# Nanobody swaps against a bacterial arsenate reductase, one variant at a time

The target is arsenate reductase from Bacteroidota; the sequence shown may be one domain of it.

Target sequence: MLTIYGIKNCDTMKKAFQWLEAKKIPYSFHNYKEAGIDKKTLDLWLKHFPTDKLINTKGTTYRALPDADKATIGNKAKAIQLMMARPSLIKRPVWDFGNGTFYLGWNQEELEGMI

Starting nanobody: QVQLVESGGGLVQPGGSLRLSCAASGSISSDYNNGWYRQAPGKQRELVAHITFFDITKYADSVKGRFTISRDNAKNTVYLQMNSLKPEDTAVYYCNEGDKGIYRPFSGGGSPDDSWGQGTQVTVSS

The predicted pose of the binder on its target:
Amino acid sequence: MLTIYGIKNCDTMKKAFQWLEAKKIPYSFHNYKEAGIDKKTLDLWLKHFPTDKLINTKGTTYRALPDADKATIGNKAKAIQLMMARPSLIKRPVWDFGNGTFYLGWNQEELEGMI
Amino acid sequence: QVQLVESGGGLVQPGGSLRLSCAASGSISSDYNNGWYRQAPGKQRELVAHITFFDITKYADSVKGRFTISRDNAKNTVYLQMNSLKPEDTAVYYCNEGDKGIYRPFSGGGSPDDSWGQGTQVTVSS
């Protein structure tokens, strides 16, 4: 089953869900703000995406980080701890297709080839 | 399973309005999909309105522009505002709720795996 990770109140998330529902594709939604995110999941994602792709460095959560924390984002273990503490740092959506394939973000043409 | 209780049905004249409520027990999250369905005598149950946990709404063509589905997460309640009612809107109205965070495509009458209320009668007659 397809799992979509992210947050509510996000235009990109809404586009993704509208598109999936129009195609009648079943999915599970993992809400970062309600359920958080665990280390096992982040370890798996970091096999597919480097930390600088996975972390939203243009968002308000990142900009509010202490400079000391920003300086450690290149360290995988520290980046995992930051993302677990503040899931809003993580780019959205994260797409887990359930077969070892992942996608980050929204591009309808690319996603058409993956479903 | 969550328990769902519908209310707000009754007898109303054509052109009138009713607001149906569906109170959910034990659900405090907005990560559920909810719907209103109806069944008239001798007919199959049909979708009236659906709201996803991302607030994407869908309506049957026969009710578009007249009915509005909404949700109040603080009260664990889903509403159906029914305006400009017609005799053909006469039916038992059912609410339902899917599994947390799960979207499954449905085939017309809704999934038997969802949680369903007992129904509330709406009668539109002069």

Every structure and every outcome described here is computed, not measured at the bench. Residues are numbered sequentially along each chain as shown.

1. This variant carries two swaps in the nanobody: S29T in CDR1 and I102S in CDR3. For the pair, we'd expect binding to be much stronger than the starting design's. The direct contacts say little about why. Ser29 only grazes the target's Glu34, and Thr29 has no steady contact at all. At 102, both the old isoleucine and the new serine lightly touch the target's Tyr27 and Ser28. The clearer shift is in the binder's Phe54, which leaves the target's Lys8 and Met13 and now rests against Gln18 and Glu21. Ser30 also loses a hydrogen bond to Lys8. Since the swaps arrive together, neither can be credited alone. Both are carried forward, and this is the new baseline.

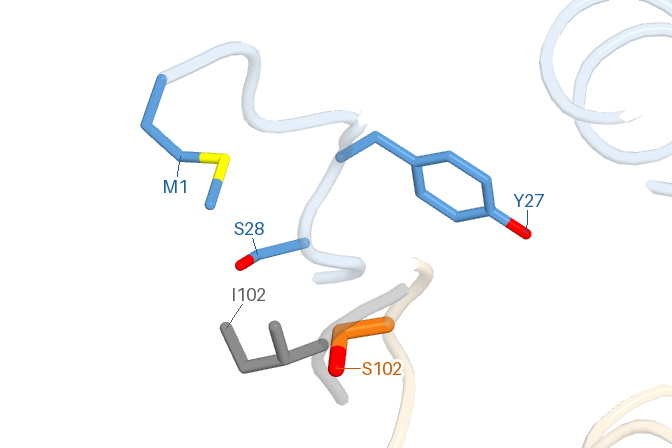
Close-up of I102S, with the old side chain in gray, the new one in orange, and the target's Met1, Tyr27 and Ser28 in blue. Dashes in these pictures mark polar contacts in a single prediction; the text follows the consensus of the predictions, so the two can differ.

2. Two asparagines come in here, both in CDR3: G101N and S111N. As a variant of the baseline, this is predicted to be a weaker binder of the target. Gly101 pairs with the target's Phe29, backbone to backbone. Asn101 keeps that pairing and adds side-chain contact with Phe29, which looks like a gain on paper. Residue 111 has no steady target contact before or after. The one listed loss is elsewhere, where the binder's Phe54 no longer rests against Gln18. That is thin evidence for a cause, and the contacts don't really explain the result or say which asparagine matters. The baseline stays as it was, with Gly101 and Ser111.

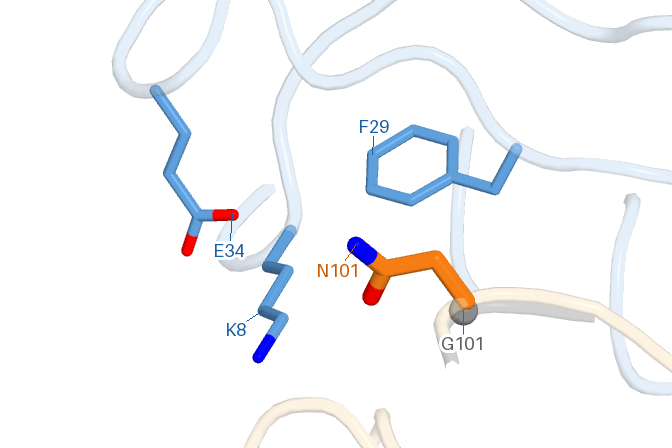
Close-up of G101N, with the target's Lys8, Phe29 and Glu34.

3. Three swaps are made together: T52S and F54S in CDR2, and G101N in CDR3. Assuming the binder acquires all three, the complex with the target is predicted to be more stable. Thr52 only grazed the target's Glu21, while Ser52 hydrogen-bonds to it. Phe54 lay across Lys14, Phe17, Gln18 and Glu21; Ser54 keeps Phe17 and forms its own hydrogen bond to Glu21. Asn101 holds the backbone pairing with Phe29, touches that ring, and hydrogen-bonds to Glu34. The binder's Ile56 also picks up Phe17 and Glu21. A plausible reading is that small polar side chains suit the charged Glu21 well, though the three swaps can't be separated. All three join the baseline.

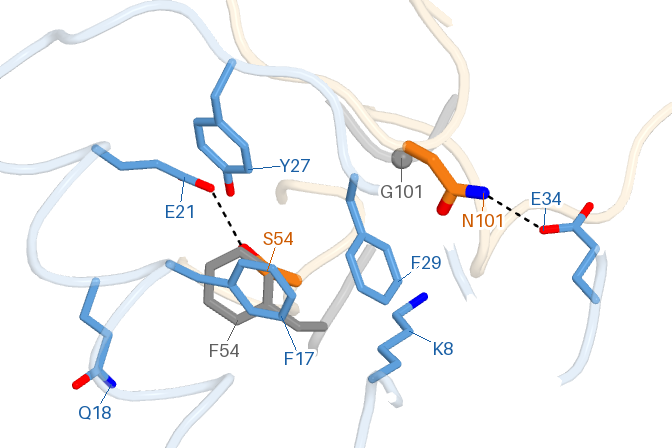
Close-up of F54S and G101N, with the target's Phe17, Glu21, Phe29 and Glu34 among the residues drawn.

4. Two neighbors in CDR2 change: S52N and F53R. The thing to know about this pair is that it is predicted to weaken the interaction with the target severely. In the baseline, Ser52 hydrogen-bonds to Glu21. Phe53 sits among the target's Phe17, Tyr27 and Phe29, and its backbone hydrogen-bonds to Lys8. With the swaps in place, the model no longer finds a placement it can trust, so there are no new contacts to compare. The likely trouble is a charged arginine replacing an aromatic ring among three other aromatic residues, but S52N came along too and may share the blame. Neither swap is kept.

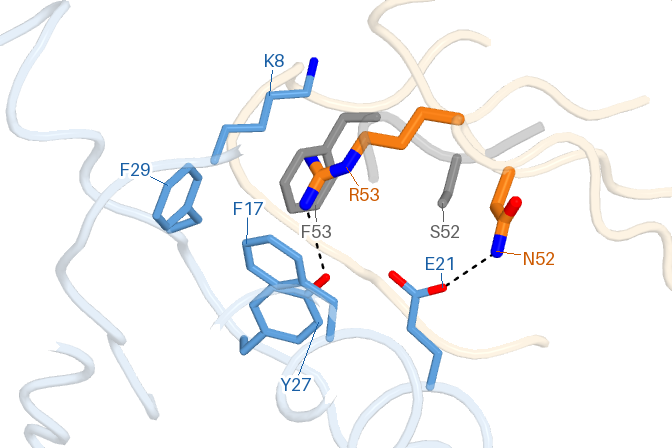
Close-up of S52N and F53R, with the target's Lys8, Phe17, Glu21, Tyr27 and Phe29.

5. A single swap in CDR3, S102I, puts back the residue the starting design had at this position. For this variant, we'd expect binding to be on par with the baseline's. Ser102 rests against the target's Ser28, and Ile102 does the same. With the contact unchanged, a flat result is easy to accept: in this setting the larger, greasier side chain finds nothing extra to hold. The baseline keeps Ser102.

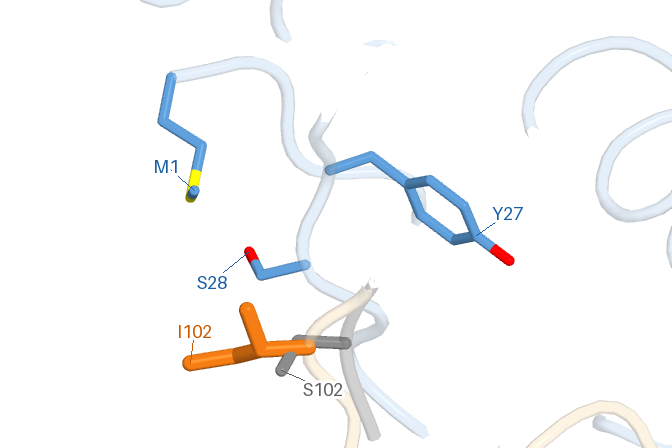
Close-up of S102I, with the target's Met1, Tyr27 and Ser28.

6. S54D gives a CDR2 residue a negative charge. As a variant of the baseline, it is predicted to be a far weaker binder of the target. Ser54 touches Phe17 and hydrogen-bonds to Glu21. Once aspartate takes its place, the modelled complex has no dependable arrangement. The probable reason is charge: aspartate and the target's Glu21 are both negative, so a friendly contact becomes a repulsive one. Ser54 stays.

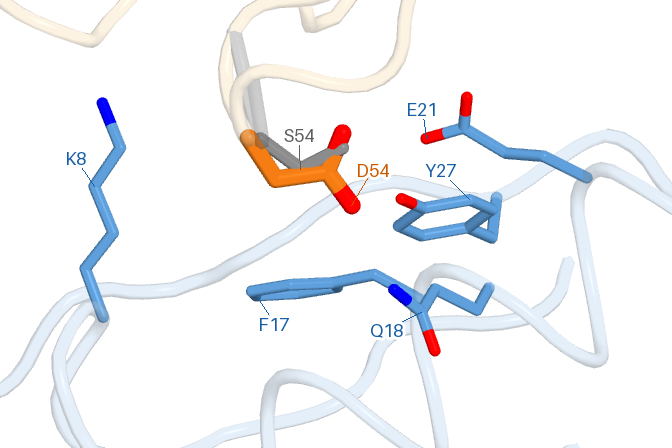
Close-up of S54D laid onto the earlier design's pose, with the target's Lys8, Phe17, Gln18, Glu21 and Tyr27.

7. Three swaps come together: I56L in CDR2, with N101S and S102F in CDR3. Assuming the binder acquires them all, the complex with the target is predicted to be far less stable. Before the change, Ile56 rests against Phe17, Gln18 and Glu21. Asn101 pairs with Phe29 through the backbone, touches its ring and hydrogen-bonds to Glu34, while Ser102 sits against Ser28. Afterwards the model can't place the binder with confidence. The shorter Ser101 may not reach what Asn101 reached, but that is only one of three possible causes. None of these swaps is carried forward.

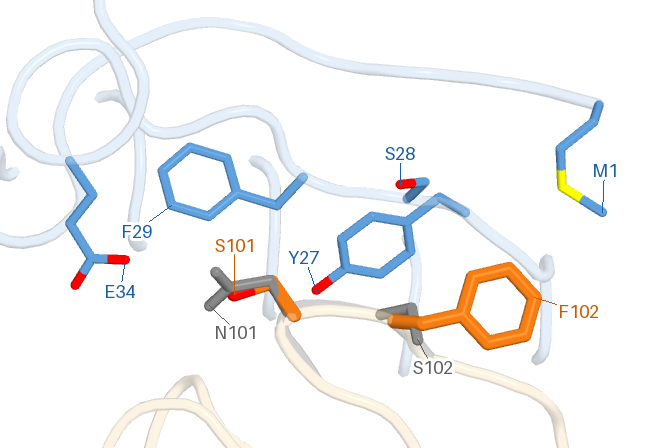
Close-up of N101S and S102F, with the target's Met1, Tyr27, Ser28, Phe29 and Glu34.

8. S54E places a longer acidic side chain at CDR2 position 54. The thing to know about S54E is that it is predicted to weaken the interaction with the target drastically. The serine's contact with Phe17 and its hydrogen bond to Glu21 are what is at stake, and the variant yields no reliable pose in which to look for replacements. As with aspartate, the simplest inference is repulsion between two negative charges, the binder's Glu54 and the target's Glu21. The extra length doesn't rescue it. The baseline still has Ser54.

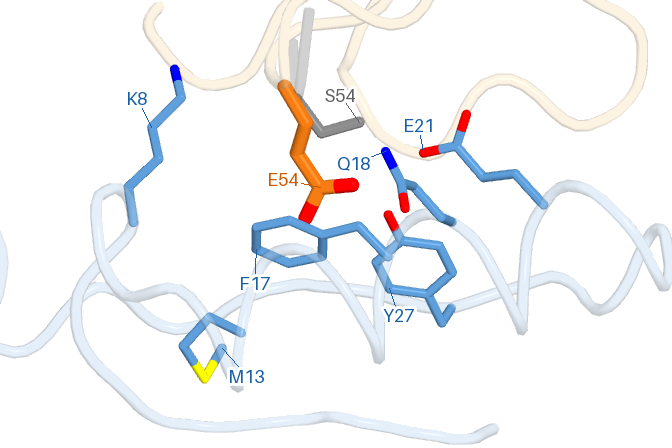
Close-up of S54E laid onto the earlier design's pose, with the target's Lys8, Met13, Phe17, Gln18, Glu21 and Tyr27.

9. In CDR3, Y103Q trades an aromatic ring for a polar, uncharged chain. For this variant, we'd expect binding to be much weaker than the baseline's. Tyr103 is a busy residue: its ring side lies against the target's Glu21, Lys24, Ile25 and Tyr27, and its backbone pairs with the backbone of Tyr27. With glutamine, the predicted binding arrangement falls apart. Glutamine can still be polar, but it has no ring to cover this patch, which is the likely cost. Tyr103 is retained.

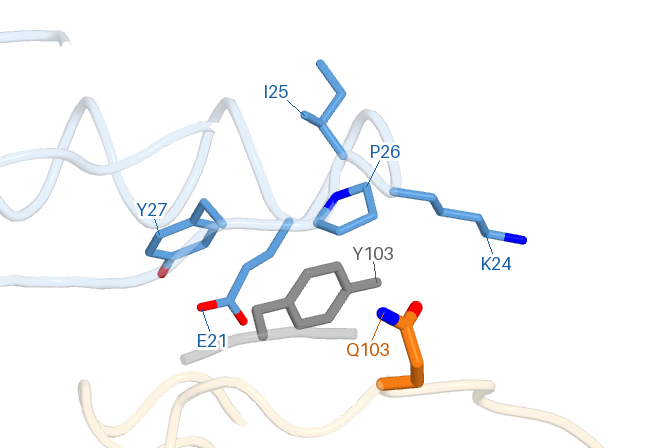
Close-up of Y103Q laid onto the earlier design's pose, with the target's Glu21, Lys24, Ile25, Pro26 and Tyr27.

10. S54I puts a greasy side chain at CDR2 position 54. As a variant of the baseline, it is predicted to be a weaker binder of the target. Here the pose survives, so the contacts can be compared. Ile54 touches Lys8 and Phe17 but gives up the serine's hydrogen bond to Glu21. Its neighbors suffer as well: Ser52 loses its own hydrogen bond to Glu21, and Ile56 drops away from Phe17 and Glu21. An isoleucine side chain can't hydrogen-bond, which fits the loss around Glu21. The swap is left out.

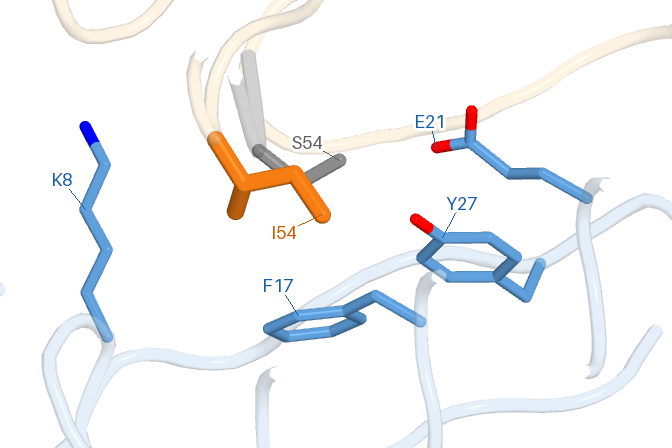
Close-up of S54I, with the target's Lys8, Phe17, Glu21 and Tyr27.

11. F106P changes a CDR3 residue that has no steady contact with the target. Assuming the binder acquires F106P, the complex with the target is predicted to be more stable. Proline makes no target contact either, and the only listed change is a small loss, as Ser102 moves off Ser28. The interface therefore doesn't explain the gain. Proline does stiffen a backbone, so a steadier loop is one possibility, but nothing in the contacts confirms it. Pro106 enters the baseline.

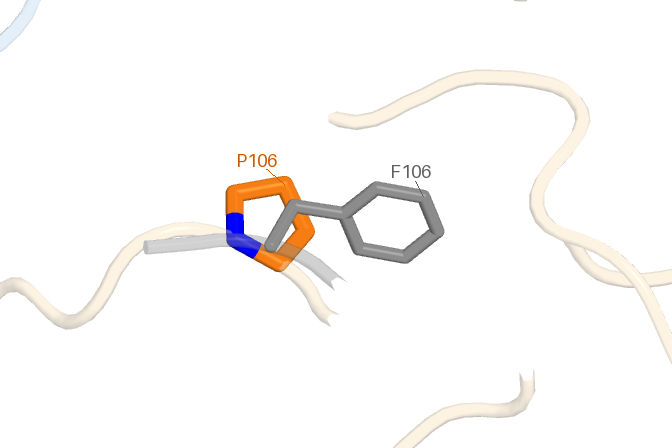
Close-up of F106P, where no target residue is near enough to be drawn.

12. Y103I removes the CDR3 tyrosine's ring and leaves a branched, greasy side chain. The thing to know about Y103I is that it is predicted to weaken the interaction with the target profoundly. Tyr103 covers Glu21, Lys24, Ile25 and Tyr27 while pairing with Tyr27 through the backbone. With isoleucine the model offers no placement worth reading. Isoleucine is hydrophobic but smaller and not aromatic, so greasiness alone doesn't seem to be enough here. Tyr103 remains.

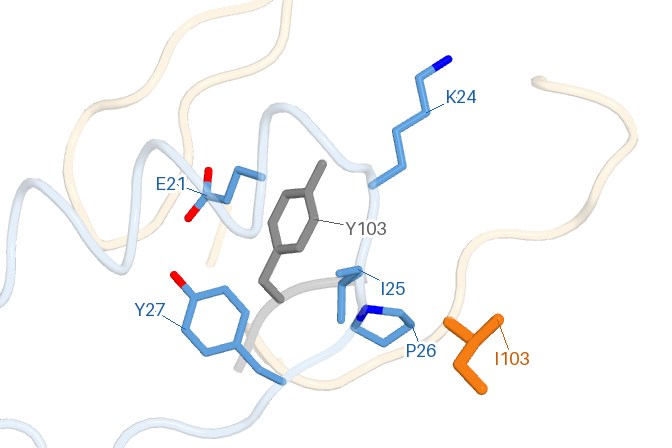
Close-up of Y103I laid onto the earlier design's pose, with the target's Glu21, Lys24, Ile25, Pro26 and Tyr27.

13. One swap falls in each CDR: D31G, S54N and S102D. For this variant, we'd expect binding to be far weaker than the baseline's. Two of the three positions look healthy. Asn54 keeps Phe17 and the hydrogen bond to Glu21 and adds one to Tyr27, while Asp102 hydrogen-bonds to Ser28. Position 31 does not: Asp31 forms a salt bridge with the target's Lys8, and Gly31 has no side chain to replace it. Ser30's backbone hydrogen bond to Lys8 also goes, as does Phe53's contact with Phe17. Losing the charge pairing is the likeliest culprit, though the swaps weren't tested apart. None is kept.

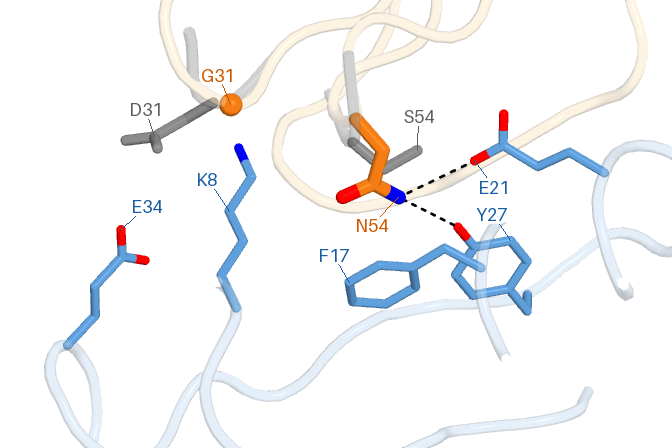
Close-up of D31G and S54N, with the target's Lys8, Phe17, Glu21, Tyr27 and Glu34.

14. S102I appears again in CDR3, this time on a baseline that has Pro106. As a variant of that baseline, it is predicted to be a stronger binder of the target. Ser102 only skims Tyr27 and Ser28, whereas Ile102 now rests against the target's Met1. Two hydrophobic side chains meeting is a reasonable source of the gain. On the earlier baseline, with Phe106, isoleucine stayed at Ser28 and nothing improved, so the value of this swap seems to depend on its surroundings. Ile102 is carried forward.

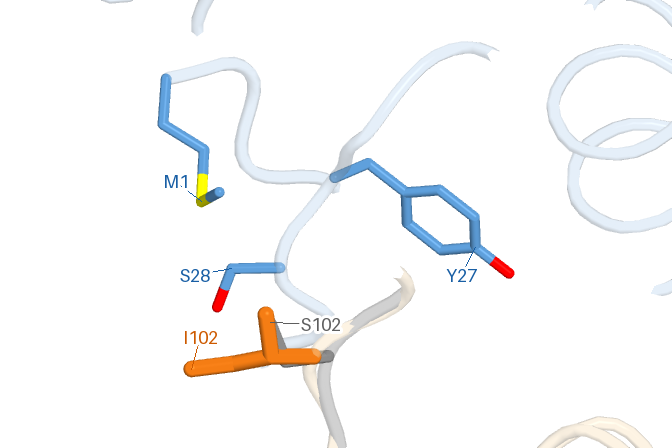
Close-up of S102I, with the target's Met1, Tyr27 and Ser28.

15. Three swaps are combined: S54F in CDR2, and K100G and Y103F in CDR3. Assuming the binder acquires them all, the complex with the target is predicted to be far less stable. Phe103 keeps every listed contact of the tyrosine, including the backbone pairing with Tyr27. Phe54 spreads over Lys8, Met13, Lys14 and Phe17 but loses the hydrogen bond to Glu21. Lys100 had a salt bridge with Glu34, and Gly100 has nothing to offer in its place. Phe53 also leaves Phe17, and Asn101 leaves the Phe29 ring. The lost salt bridge probably hurts, but the shares can't be divided. The baseline is unchanged.

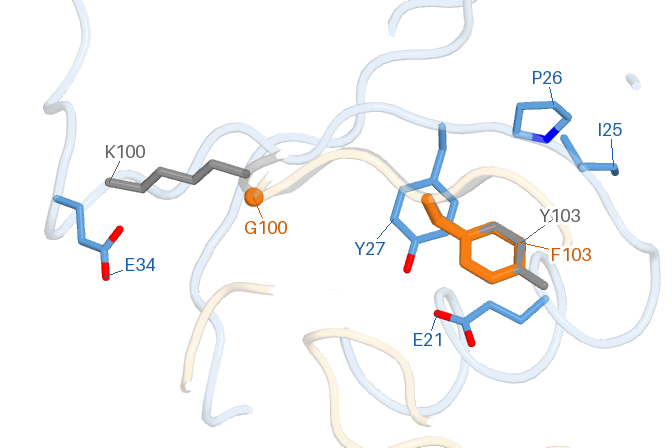
Close-up of K100G and Y103F, with the target's Glu21, Ile25, Pro26, Tyr27 and Glu34.

16. Y103I returns in CDR3, now beside Ile102. The thing to know about Y103I in this setting is that it is again predicted to weaken the interaction with the target greatly. Tyr103 lies against Glu21, Ile25 and Tyr27 and pairs with Tyr27's backbone; with isoleucine, no trustworthy pose emerges. The missing aromatic ring remains the simplest explanation, and the new neighbor doesn't compensate for it. Tyr103 stays.

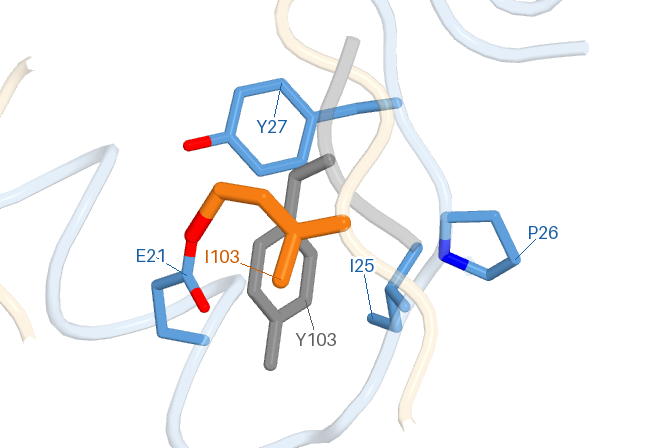
Close-up of Y103I beside Ile102, with the target's Glu21, Ile25, Pro26 and Tyr27.

17. This variant joins D31S in CDR1, S52G in CDR2 and N101D in CDR3. For the trio, we'd expect binding to be much weaker than the baseline's. Ser31 merely grazes Lys8, where Asp31 had a salt bridge. Gly52 loses the hydrogen bond to Glu21. Asp101 keeps the backbone pairing with Phe29 but leaves its ring and brings a negative charge close to Glu34. Some contacts appear, such as Tyr32 against Lys8, but the backbone hydrogen bonds from Ser30 and Phe53 to Lys8 disappear. Poorer charge matching is a fair inference, with no single swap isolated. None is adopted.

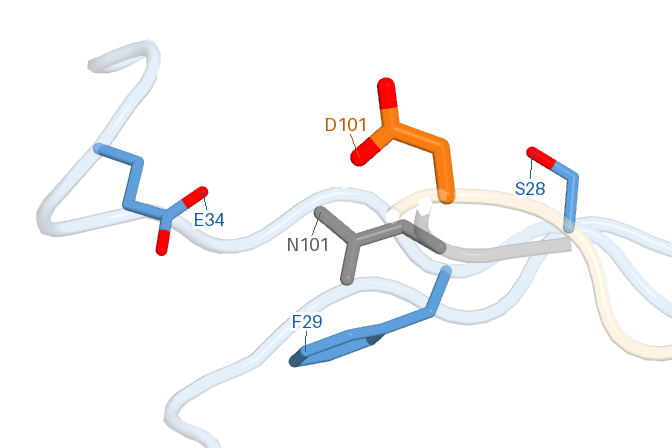
Close-up of N101D, with the target's Ser28, Phe29 and Glu34.

The best design overall is the variant from paragraph 14. It differs from the start by S29T, T52S, F54S, G101N and F106P, with Ile102 back in its original place, and it is predicted to bind far better than the starting nanobody.

Final nanobody: QVQLVESGGGLVQPGGSLRLSCAASGSITSDYNNGWYRQAPGKQRELVAHISFSDITKYADSVKGRFTISRDNAKNTVYLQMNSLKPEDTAVYYCNEGDKNIYRPPSGGGSPDDSWGQGTQVTVSS

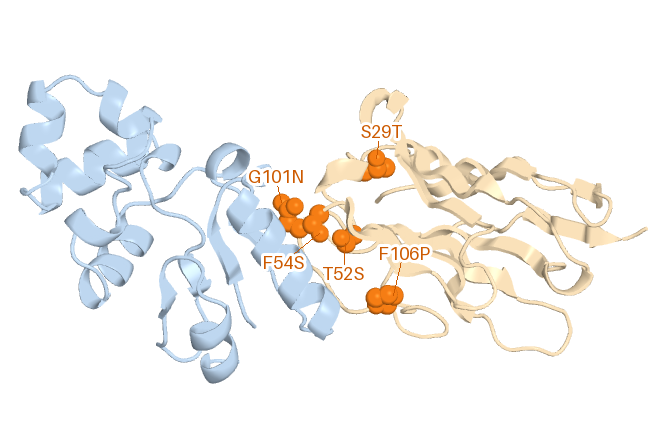
The whole final complex, with the target in pale blue, the binder in pale orange, and the side chains that differ from the start as orange spheres.

What does this target want from a binder? The predictions favor an aromatic residue at 103, set against Glu21, Ile25 and Tyr27. Tyrosine is the safe choice, since glutamine and isoleucine each fail there alone; phenylalanine was seen only in a losing combination, so it remains open. At 54 they favor a small, neutral, polar side chain such as serine, facing Glu21 and Phe17. Acidic residues there are the clearest thing to avoid, and isoleucine is also worse.

Other lessons are softer because the swaps came in groups. Keeping Asp31 opposite Lys8 and Lys100 opposite Glu34 looks wise, as does keeping Phe53 among the target's aromatic residues and Ser52 near Glu21. Asn101 belongs to the best design, yet it also appeared in a weaker pair, so its own worth is unsettled. Ile102 helps when it reaches Met1, which it did only with Pro106 present. Pro106 itself is a reminder that a residue with no target contact can still matter in the predictions.